Improving a nanobody against a DUF4265 domain-containing protein

The target, a DUF4265 domain-containing protein from Myxococcota: MGSPGKRGLAAVATTVSFDKFWTWLAGHANCILRAGTPEVVLIDHEDFHWTLITEDERTLVVQLARAKDLVGELLVFPAEIAYVQVEPGDAEGEWLFECVVESEKAREVAYHFVMAHEYEDVEHRREEKWTH

The starting binder, a nanobody: QLQLVESGGGLVQPGGSLRLSCAASGFTLSNYNTAWVRQPHGKGLEYIAQISAPFGDTYYSDSVKGRFTISRDNAKNTLYLQMNSLKPEDTAMYYCAKSRYGDIGDIDYKGQGTQVTVSS

Computed backbone of the complex, before any changes:
Amino acid sequence: MGSPGKRGLAAVATTVSFDKFWTWLAGHANCILRAGTPEVVLIDHEDFHWTLITEDERTLVVQLARAKDLVGELLVFPAEIAYVQVEPGDAEGEWLFECVVESEKAREVAYHFVMAHEYEDVEHRREEKWTH
Amino acid sequence: QLQLVESGGGLVQPGGSLRLSCAASGFTLSNYNTAWVRQPHGKGLEYIAQISAPFGDTYYSDSVKGRFTISRDNAKNTLYLQMNSLKPEDTAMYYCAKSRYGDIGDIDYKGQGTQVTVSS
Repeated sequence: MGSPGKRGLAAVATTVSFDKFWTWLAGHANCILRAGTPEVVLIDHEDFHWTLITEDERTLVVQLARAKDLVGELLVFPAEIAYVQVEPGDAEGEWLFECVVESEKAREVAYHFVMAHEYEDVEHRREEKWTH
Repeated sequence: QLQLVESGGGLVQPGGSLRLSCAASGFTLSNYNTAWVRQPHGKGLEYIAQISAPFGDTYYSDSVKGRFTISRDNAKNTLYLQMNSLKPEDTAMYYCAKSRYGDIGDIDYKGQGTQVTVSS
């Protein structure tokens, strides 16, 4: 289906460049619920915080920590990412971002991010993370 | 209970300006694609301006591009339409609308509308 039945505007894009996604994510890191690869998922928790780091020209790092203790890291290699696909998540107010690597014969999701916007004030520990 | 309440319509002369507001309650605007649509009397709905979620990209129909500006104040959960250089053909009932969760382009809900009349 993809196409709406009531056209009057151009269809809204469902993909963005990785650079646009990363820049946006850097301003919304505290909205990350889960991030990972097909094999490994880092999952947020009330005592955790996320940090985005540019390690060098080829390597980005998504860190999950409790205070100063590293819980995990996701290494992201942006040069291989063709685009980021934006989809609704499983729950209302969640977004799924899939960083896609393409070859001539295959499309693979290298990294994913599930983002919440509606968790603006979860019991004082999660103040509203988005203000525009 | 979901609500979209449009306001700011009225009678204005050609070349004039109006700013429409749409106060939303029961959902967070920035989680949905949201739009202004209009319905000239006796005609169908026309999409005129849209803000996509989550990045806030905007889209305009050719009929209003350059004259209208859609915007959003997330702190107030309010959608706006700044309308400049108004023409008689802009006369219509104006509605704000949101998409269904996960759907793009389909109207899930719209308000009751605000009338804009552009006339000498």

Residues are numbered sequentially along each chain, not by an antibody convention. In the starting complex, binder Ala53, Pro54 and Phe55 sat in a largely hydrophobic patch built around target Trp24, Val86, Trp95 and Phe97. Beside it, binder Asp57 formed a salt bridge with target Lys20, and binder Tyr32 hydrogen-bonded to target Glu92. Binder Tyr47, Gln50 and Ser52 lay along the target loop from Gly8 to Val12. All complexes here were modeled, and all binding outcomes were predicted from them rather than measured.

Each candidate was compared with the baseline, the best design up to that point. The first, containing Tyr59 to Lys, was predicted to bind the target far more loosely. The tyrosine had only grazed target Leu9 and Ala13, yet with lysine the binder could not be placed reliably. A flexible, charged side chain may suit this nonpolar stretch poorly, though such light contacts hardly explain the size of the loss.

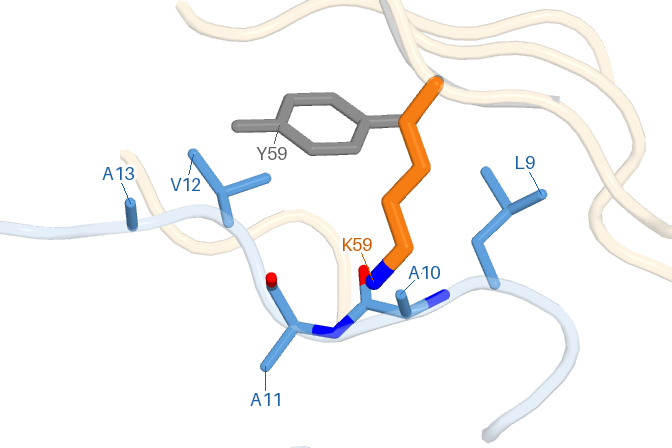
Binder Tyr59 (gray) to Lys (orange) near target Leu9 through Ala13 (blue), with the candidate laid onto the earlier pose. Only one of the repeated predictions is pictured each time, with dashes for its possible hydrogen bonds; the description keeps to bonds found in a majority of the models.

Predicted binding after Asn31 to Leu and Tyr101 to Thr was weaker. Binder Asn31 had touched target Gly93 and hydrogen-bonded to target Glu118, while binder Tyr101 had rested against target Pro88 and Glu92. Leucine has no polar side-chain group and threonine lacks the reach of tyrosine, so either could have been responsible. No dependable pose emerged.

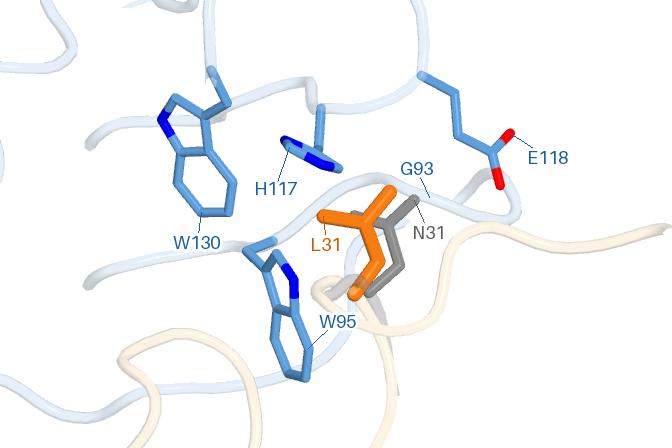
Asn31 to Leu near target Gly93, Trp95 and Glu118, with the candidate laid onto the earlier pose.

The candidate with Asn33 to His showed a gain in computed affinity. The asparagine had scarcely reached target Val12, whereas the larger histidine ring packed against it. The binder also shifted, bringing its Arg100 onto target Pro88 and into a hydrogen bond with the backbone of target Glu94. Filling a small gap may thus have helped seat another loop. His33 entered the baseline.

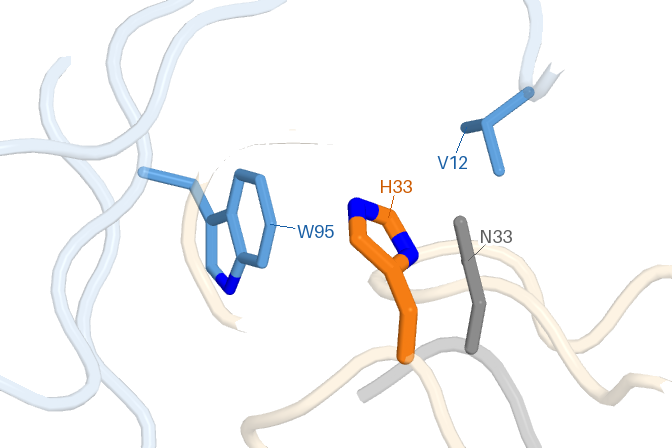
Asn33 to His beside target Val12 and Trp95.

The sequence containing Arg100 to Ile was predicted to bind more loosely. Isoleucine kept the contact with target Pro88 but could not make the arginine's hydrogen bonds to the backbone of target Ala91 and Glu94. In the shifted pose, the backbone of binder Pro54 gained a hydrogen bond to target Trp24, apparently too little to compensate. Arginine stayed.

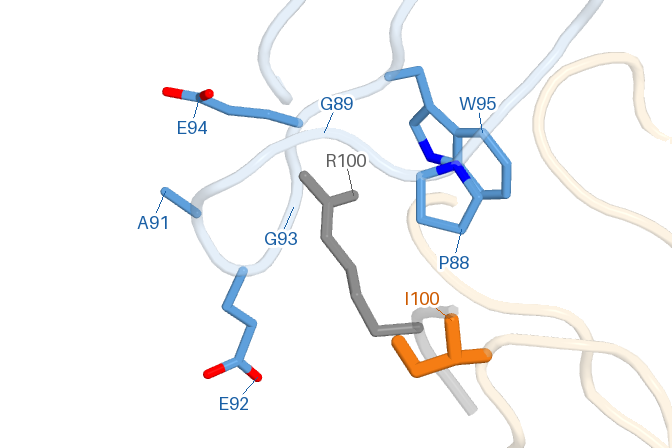
Arg100 to Ile beside target Pro88, Ala91 and Glu94.

Modeled binding after Ser30 to Phe was about the same. The serine, in the first binding loop, had no lasting contact, and the phenylalanine reached target His117 as the pose adjusted. Aromatic rings often pack well against histidine, but this contact brought no clear benefit, and the baseline was retained.

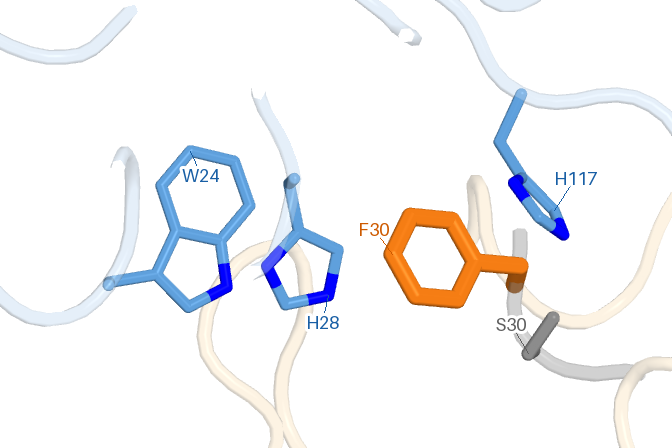
Ser30 to Phe near target Trp24, His28 and His117.

Gly105 to Asp gave essentially no change in predicted affinity. Although the binder moved, neither residue engaged the target consistently, suggesting that the added charge lay outside the working interface. The mutation was not kept.

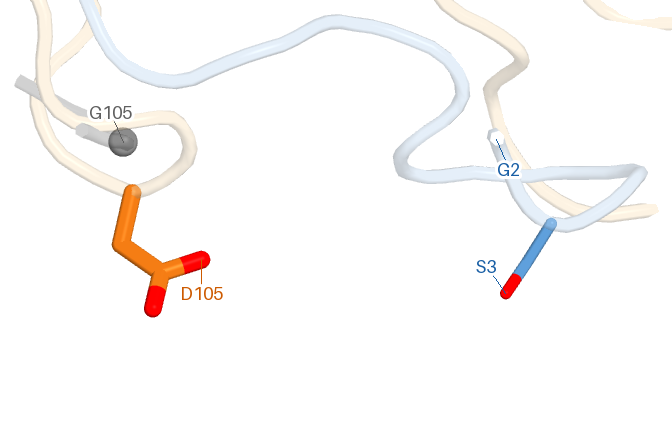
Gly105 to Asp with target Gly2 and Ser3.

The sequence containing Thr28 to Ser and Ser30 to Phe was predicted to bind more tightly. Binder Phe30 again met target His117, and Ser28 brushed target His117 through Tyr119, where the threonine had made no stable contact. In the new pose, the backbones of binder Gly26 and Asn31 hydrogen-bonded to target Tyr119 and Trp95 respectively, and Asn31 also packed against target Ala116. Binder Arg100 lost its bond to target Glu94.

Since Phe30 alone had been neutral on the same baseline, Ser28 made the difference, although whether it needed Phe30 was untested. Removing threonine's branching methyl group may have let the loop settle closer. Both mutations were carried forward.

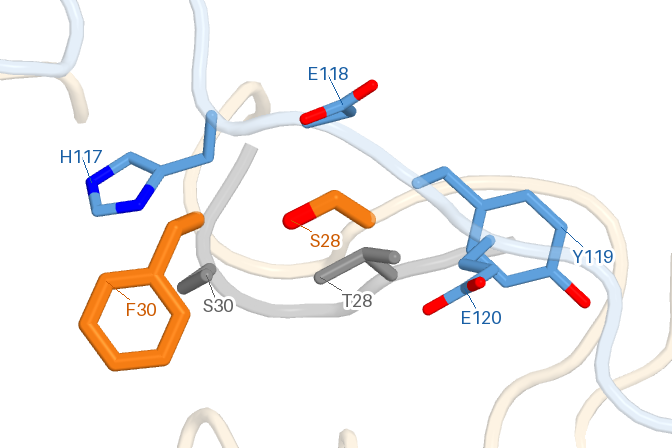
Thr28 to Ser and Ser30 to Phe along target His117 through Glu120.

Predicted binding after Arg100 to Ile, tried on this new baseline, was about the same. Here the arginine had packed against target Pro88 and Glu92, with a salt bridge to the latter and a hydrogen bond to the backbone of target Gly89. Isoleucine retained only the Glu92 packing, and binder Phe55 lost touch with target Lys20. The contacts do not explain why these losses were tolerated, but a mutation's effect evidently depended on its background. The baseline kept arginine.

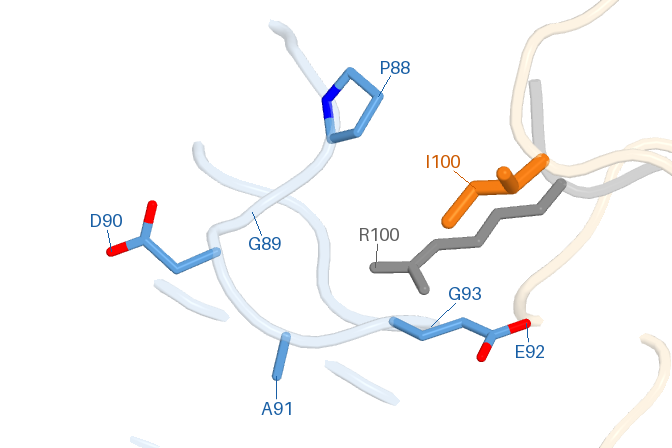
Arg100 to Ile near target Pro88, Gly89 and Glu92.

The candidate with Tyr59 to Ile showed no appreciable change in computed affinity. The tyrosine by now lay against target Leu9 and Ala10, and isoleucine preserved the Leu9 contact. Together with the lysine result on the starting design, this suggested that nonpolar character mattered more here than an aromatic ring. Tyr59 remained.

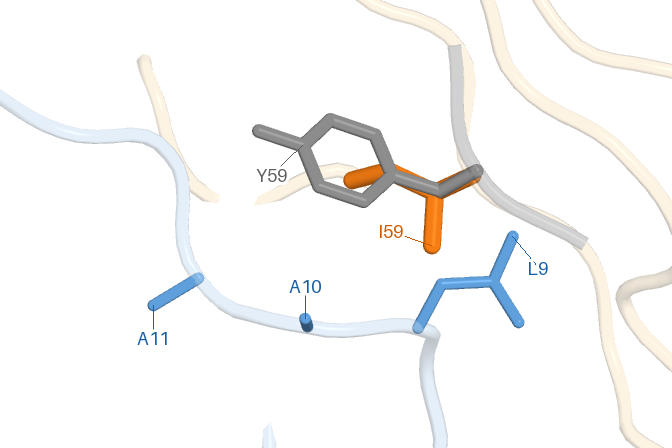
Tyr59 to Ile beside target Leu9, Ala10 and Ala11.

The sequence containing Phe30 to Asn and Asp106 to Gln was predicted to bind far more loosely. The ring contact with target His117 gave way to a faint touch on target Glu118. As the pose moved, binder Gly26 lost its bond to target Tyr119, and binder Asn31 lost its bond to target Trp95 and its packing against target Ala116. The ring may have been bracing this loop. Binder position 106 had no consistent contact before or after, but its share of the loss could not be separated.

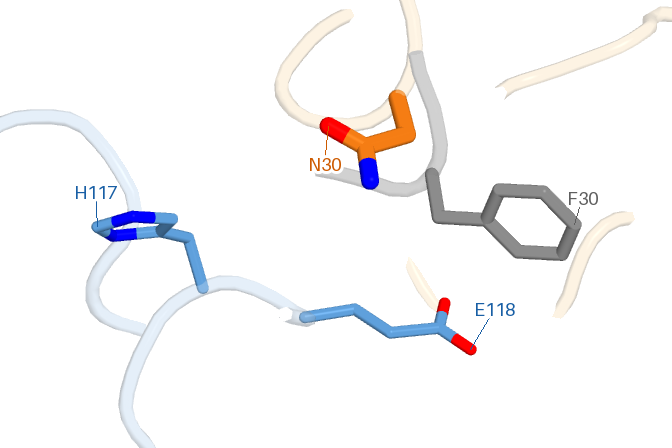
Phe30 to Asn near target His117 and Glu118.

Modeled binding after Asn31 to Ser and Asp106 to Arg was far weaker. The asparagine had engaged target Gly93, Trp95, Ala116 and His117, whereas serine held only Gly93. The rearranged binder found new contacts, including a bond from its Phe30 backbone to target Trp95, but its Gly26 lost the bond to target Tyr119, and its Arg100 lost the polar links to target Gly89 and Glu92. Binder Arg106 stayed clear of the target, so any harm from that charge reversal was presumably indirect.

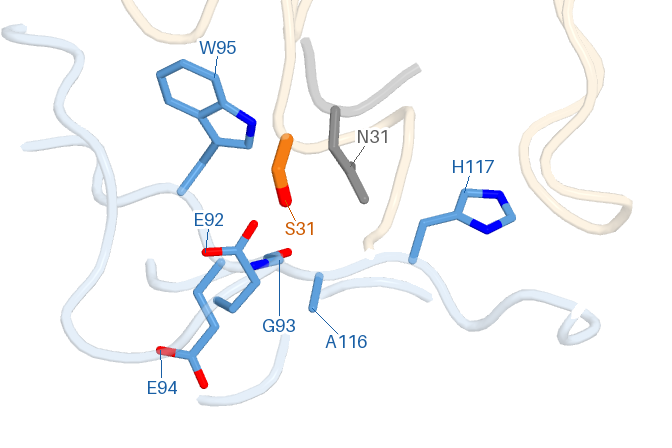
Asn31 to Ser among target Gly93, Trp95, Ala116 and His117.

Tyr32 to Val with Asp103 to Pro gave a large loss in predicted affinity. Valine reproduced neither the tyrosine's packing against target Glu92 nor its hydrogen bond, and proline gave up a marginal contact with target Gly5. The pose changed, breaking contacts that included the salt bridge from binder Arg100 to target Glu92. The lost grip on that glutamate, a proline-constrained loop, or both could account for the result.

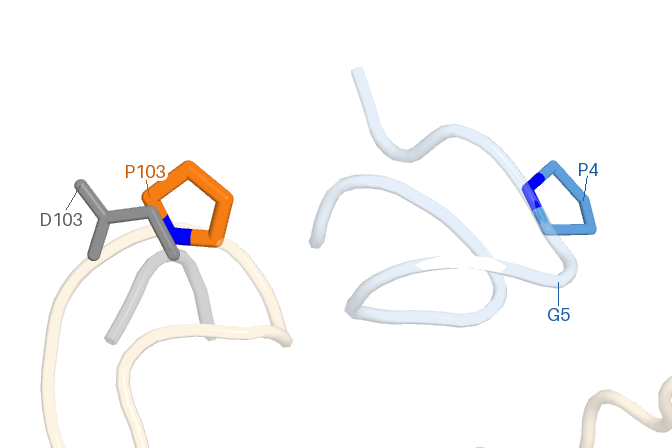
Asp103 to Pro near target Pro4 and Gly5.

The sequence containing Phe30 to Ser and Asp106 to Lys was expected to bind far more loosely. Serine only skimmed target His117 and Tyr119, and binder Gly26 and Asn31 lost the same contacts as when asparagine replaced Phe30. The repeated pattern supported a bracing role for the ring, but binder Asp106 had again changed too, so the cause stayed uncertain even though its replacement made no regular contact.

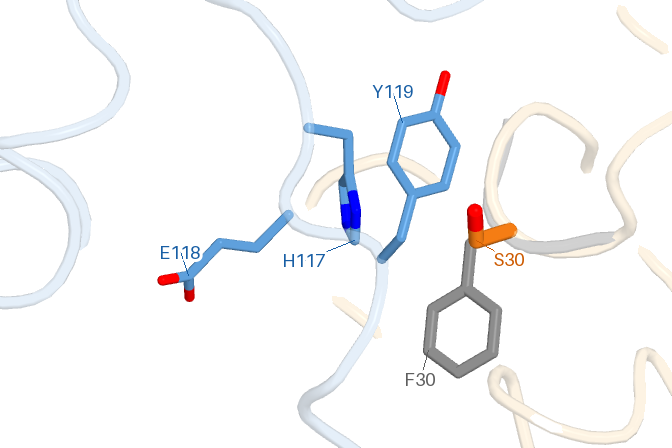
Phe30 to Ser near target His117 through Tyr119, with the old binder laid onto the new pose.

Computed binding after Ser28 to Thr and Asp103 to Glu was weaker. Threonine actually made more contact than serine, packing against target His117 and Tyr119 and hydrogen-bonding to the His117 backbone. However, binder Gly26 lost its bond to target Tyr119, and the glutamate did not keep the aspartate's light touch on target Gly5. Either mutation could have caused the decline, and added contacts were clearly no guarantee of improvement.

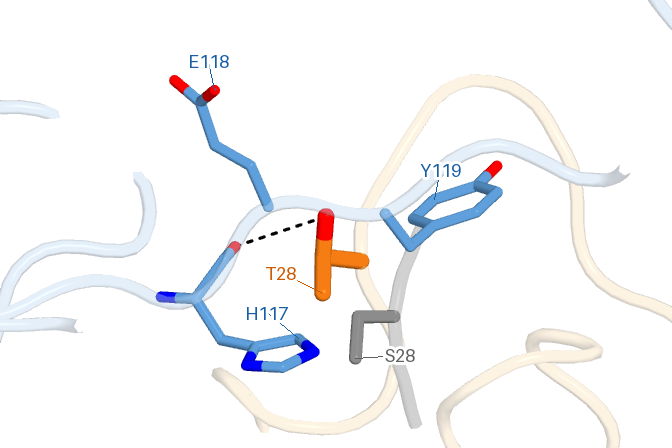
Ser28 to Thr beside target His117, Glu118 and Tyr119.

The candidate with Ser28 to Leu and Pro54 to Ile showed a large loss in modeled affinity. Leucine lay against target Glu118 and Tyr119, but in the altered pose binder Asn31 no longer packed against target Ala116 and His117. Isoleucine kept the proline's contacts with target Trp24, Trp95 and Phe97 while losing target Val86. Extra bulk at position 28 may have displaced the first loop, or the hydrophobic patch may have needed proline's compact, rigid ring.

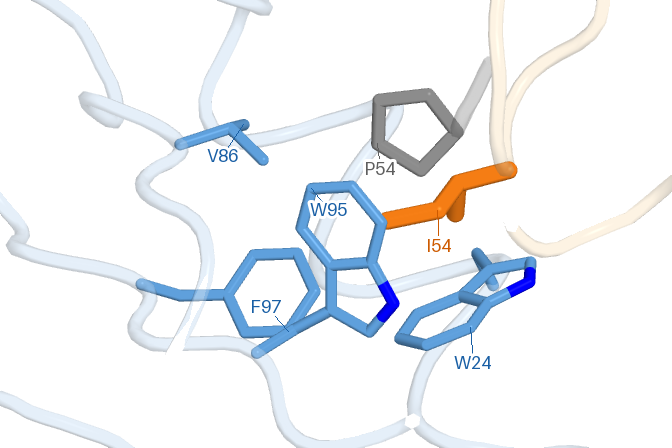
Pro54 to Ile among target Trp24, Val86, Trp95 and Phe97.

The sequence containing Asn31 to Gly was predicted to bind more tightly. Glycine gave up the asparagine's contacts with target Ala116 and His117 and only grazed target Gly93 and Trp95. Its neighbors took over as the pose shifted: binder Phe30 packed against target Trp95 and bonded to it through the backbone, while binder Ser28 settled onto target Tyr119. The gain came despite losing the bond from binder Gly26 to target Tyr119 and the salt bridge from binder Arg100 to target Glu92. Glycine's small size and backbone freedom probably let the ring seat more deeply. Gly31 joined the baseline.

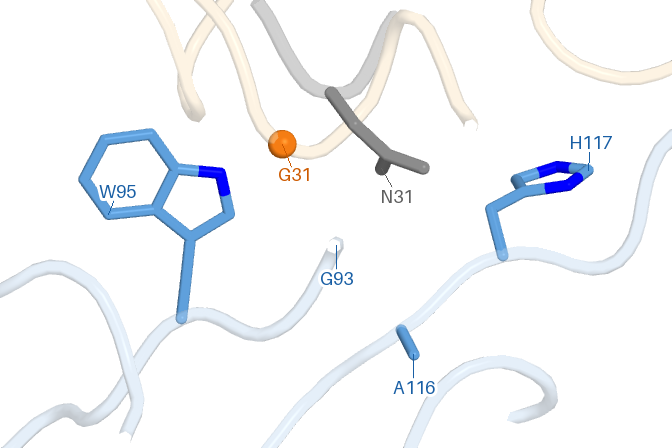
Asn31 to Gly near target Gly93, Trp95, Ala116 and His117.

Predicted binding after Arg100 to Ser was far weaker. The arginine had lain against target Pro88 and hydrogen-bonded to the backbone of target Gly89, Ala91 and Glu94. Serine kept none of this, and losses elsewhere included the bond from binder Phe30 to target Trp95. New contacts from binder Tyr101 and Ile104 did not make up for it. Isoleucine's milder effects on earlier baselines suggested that bulk counted here as well as hydrogen bonding.

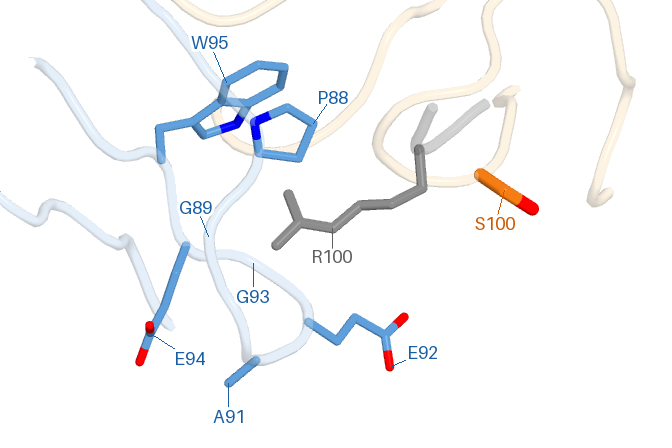
Arg100 to Ser beside target Pro88, Gly89, Ala91 and Glu94.

Asp103 to Thr gave a loss in computed affinity. Neither residue was in sustained contact with the target, so the interface offered no explanation. The aspartate may have influenced the shape of its own loop or the binder's charge balance.

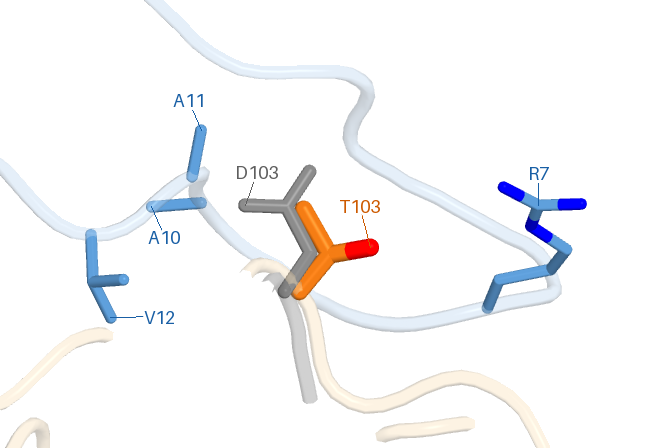
Asp103 to Thr with target Arg7 and Ala10 through Val12.

The best design overall combined Thr28 to Ser, Ser30 to Phe, Asn31 to Gly and Asn33 to His. Its interface was modeled with confidence, and its predicted binding was far stronger than that of the starting nanobody.

Its sequence: QLQLVESGGGLVQPGGSLRLSCAASGFSLFGYHTAWVRQPHGKGLEYIAQISAPFGDTYYSDSVKGRFTISRDNAKNTLYLQMNSLKPEDTAMYYCAKSRYGDIGDIDYKGQGTQVTVSS

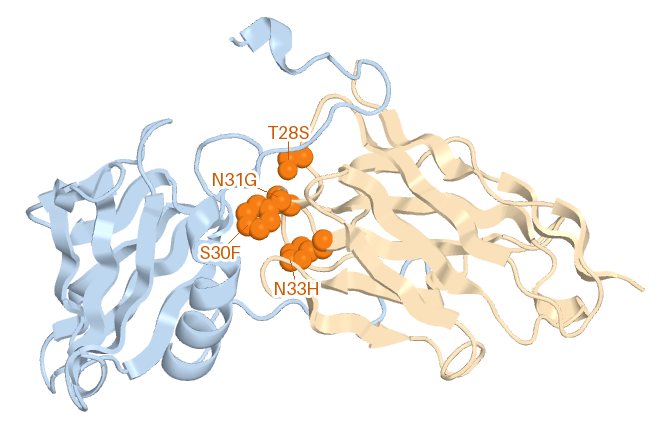
The final complex, with the target pale blue, the binder pale orange and the side chains that differ from the start as orange spheres.

Against this target, the predictions favored a hydrophobic center, with binder Pro54 and Phe55 against target Trp24, Val86 and Phe97, and rings at binder positions 30 and 33 meeting target Trp95. Phe30, which also covered target His117, did best with small neighbors, serine at 28 and glycine at 31, while His33 also reached target Val12. Around this center, the favored design kept Tyr32 bonded to target Glu92, the acidic Asp57 paired with target Lys20, and the long Arg100 donating hydrogen bonds to the target backbone between Gly89 and Glu94. Binder Tyr47, Gln50 and Tyr59 held the target's N-terminal loop, with isoleucine tolerated at 59.

The predictions disfavored lysine at binder position 59, serine at 100 and threonine at 103. Replacing binder Phe30, Tyr32, Pro54, Tyr101 or Asp106 also accompanied losses, though only in paired mutations, so those warnings are less certain. On balance they favored leaving binder Asp103 and Asp106 alone despite their lack of contacts, and giving the first loop room to seat its aromatic ring.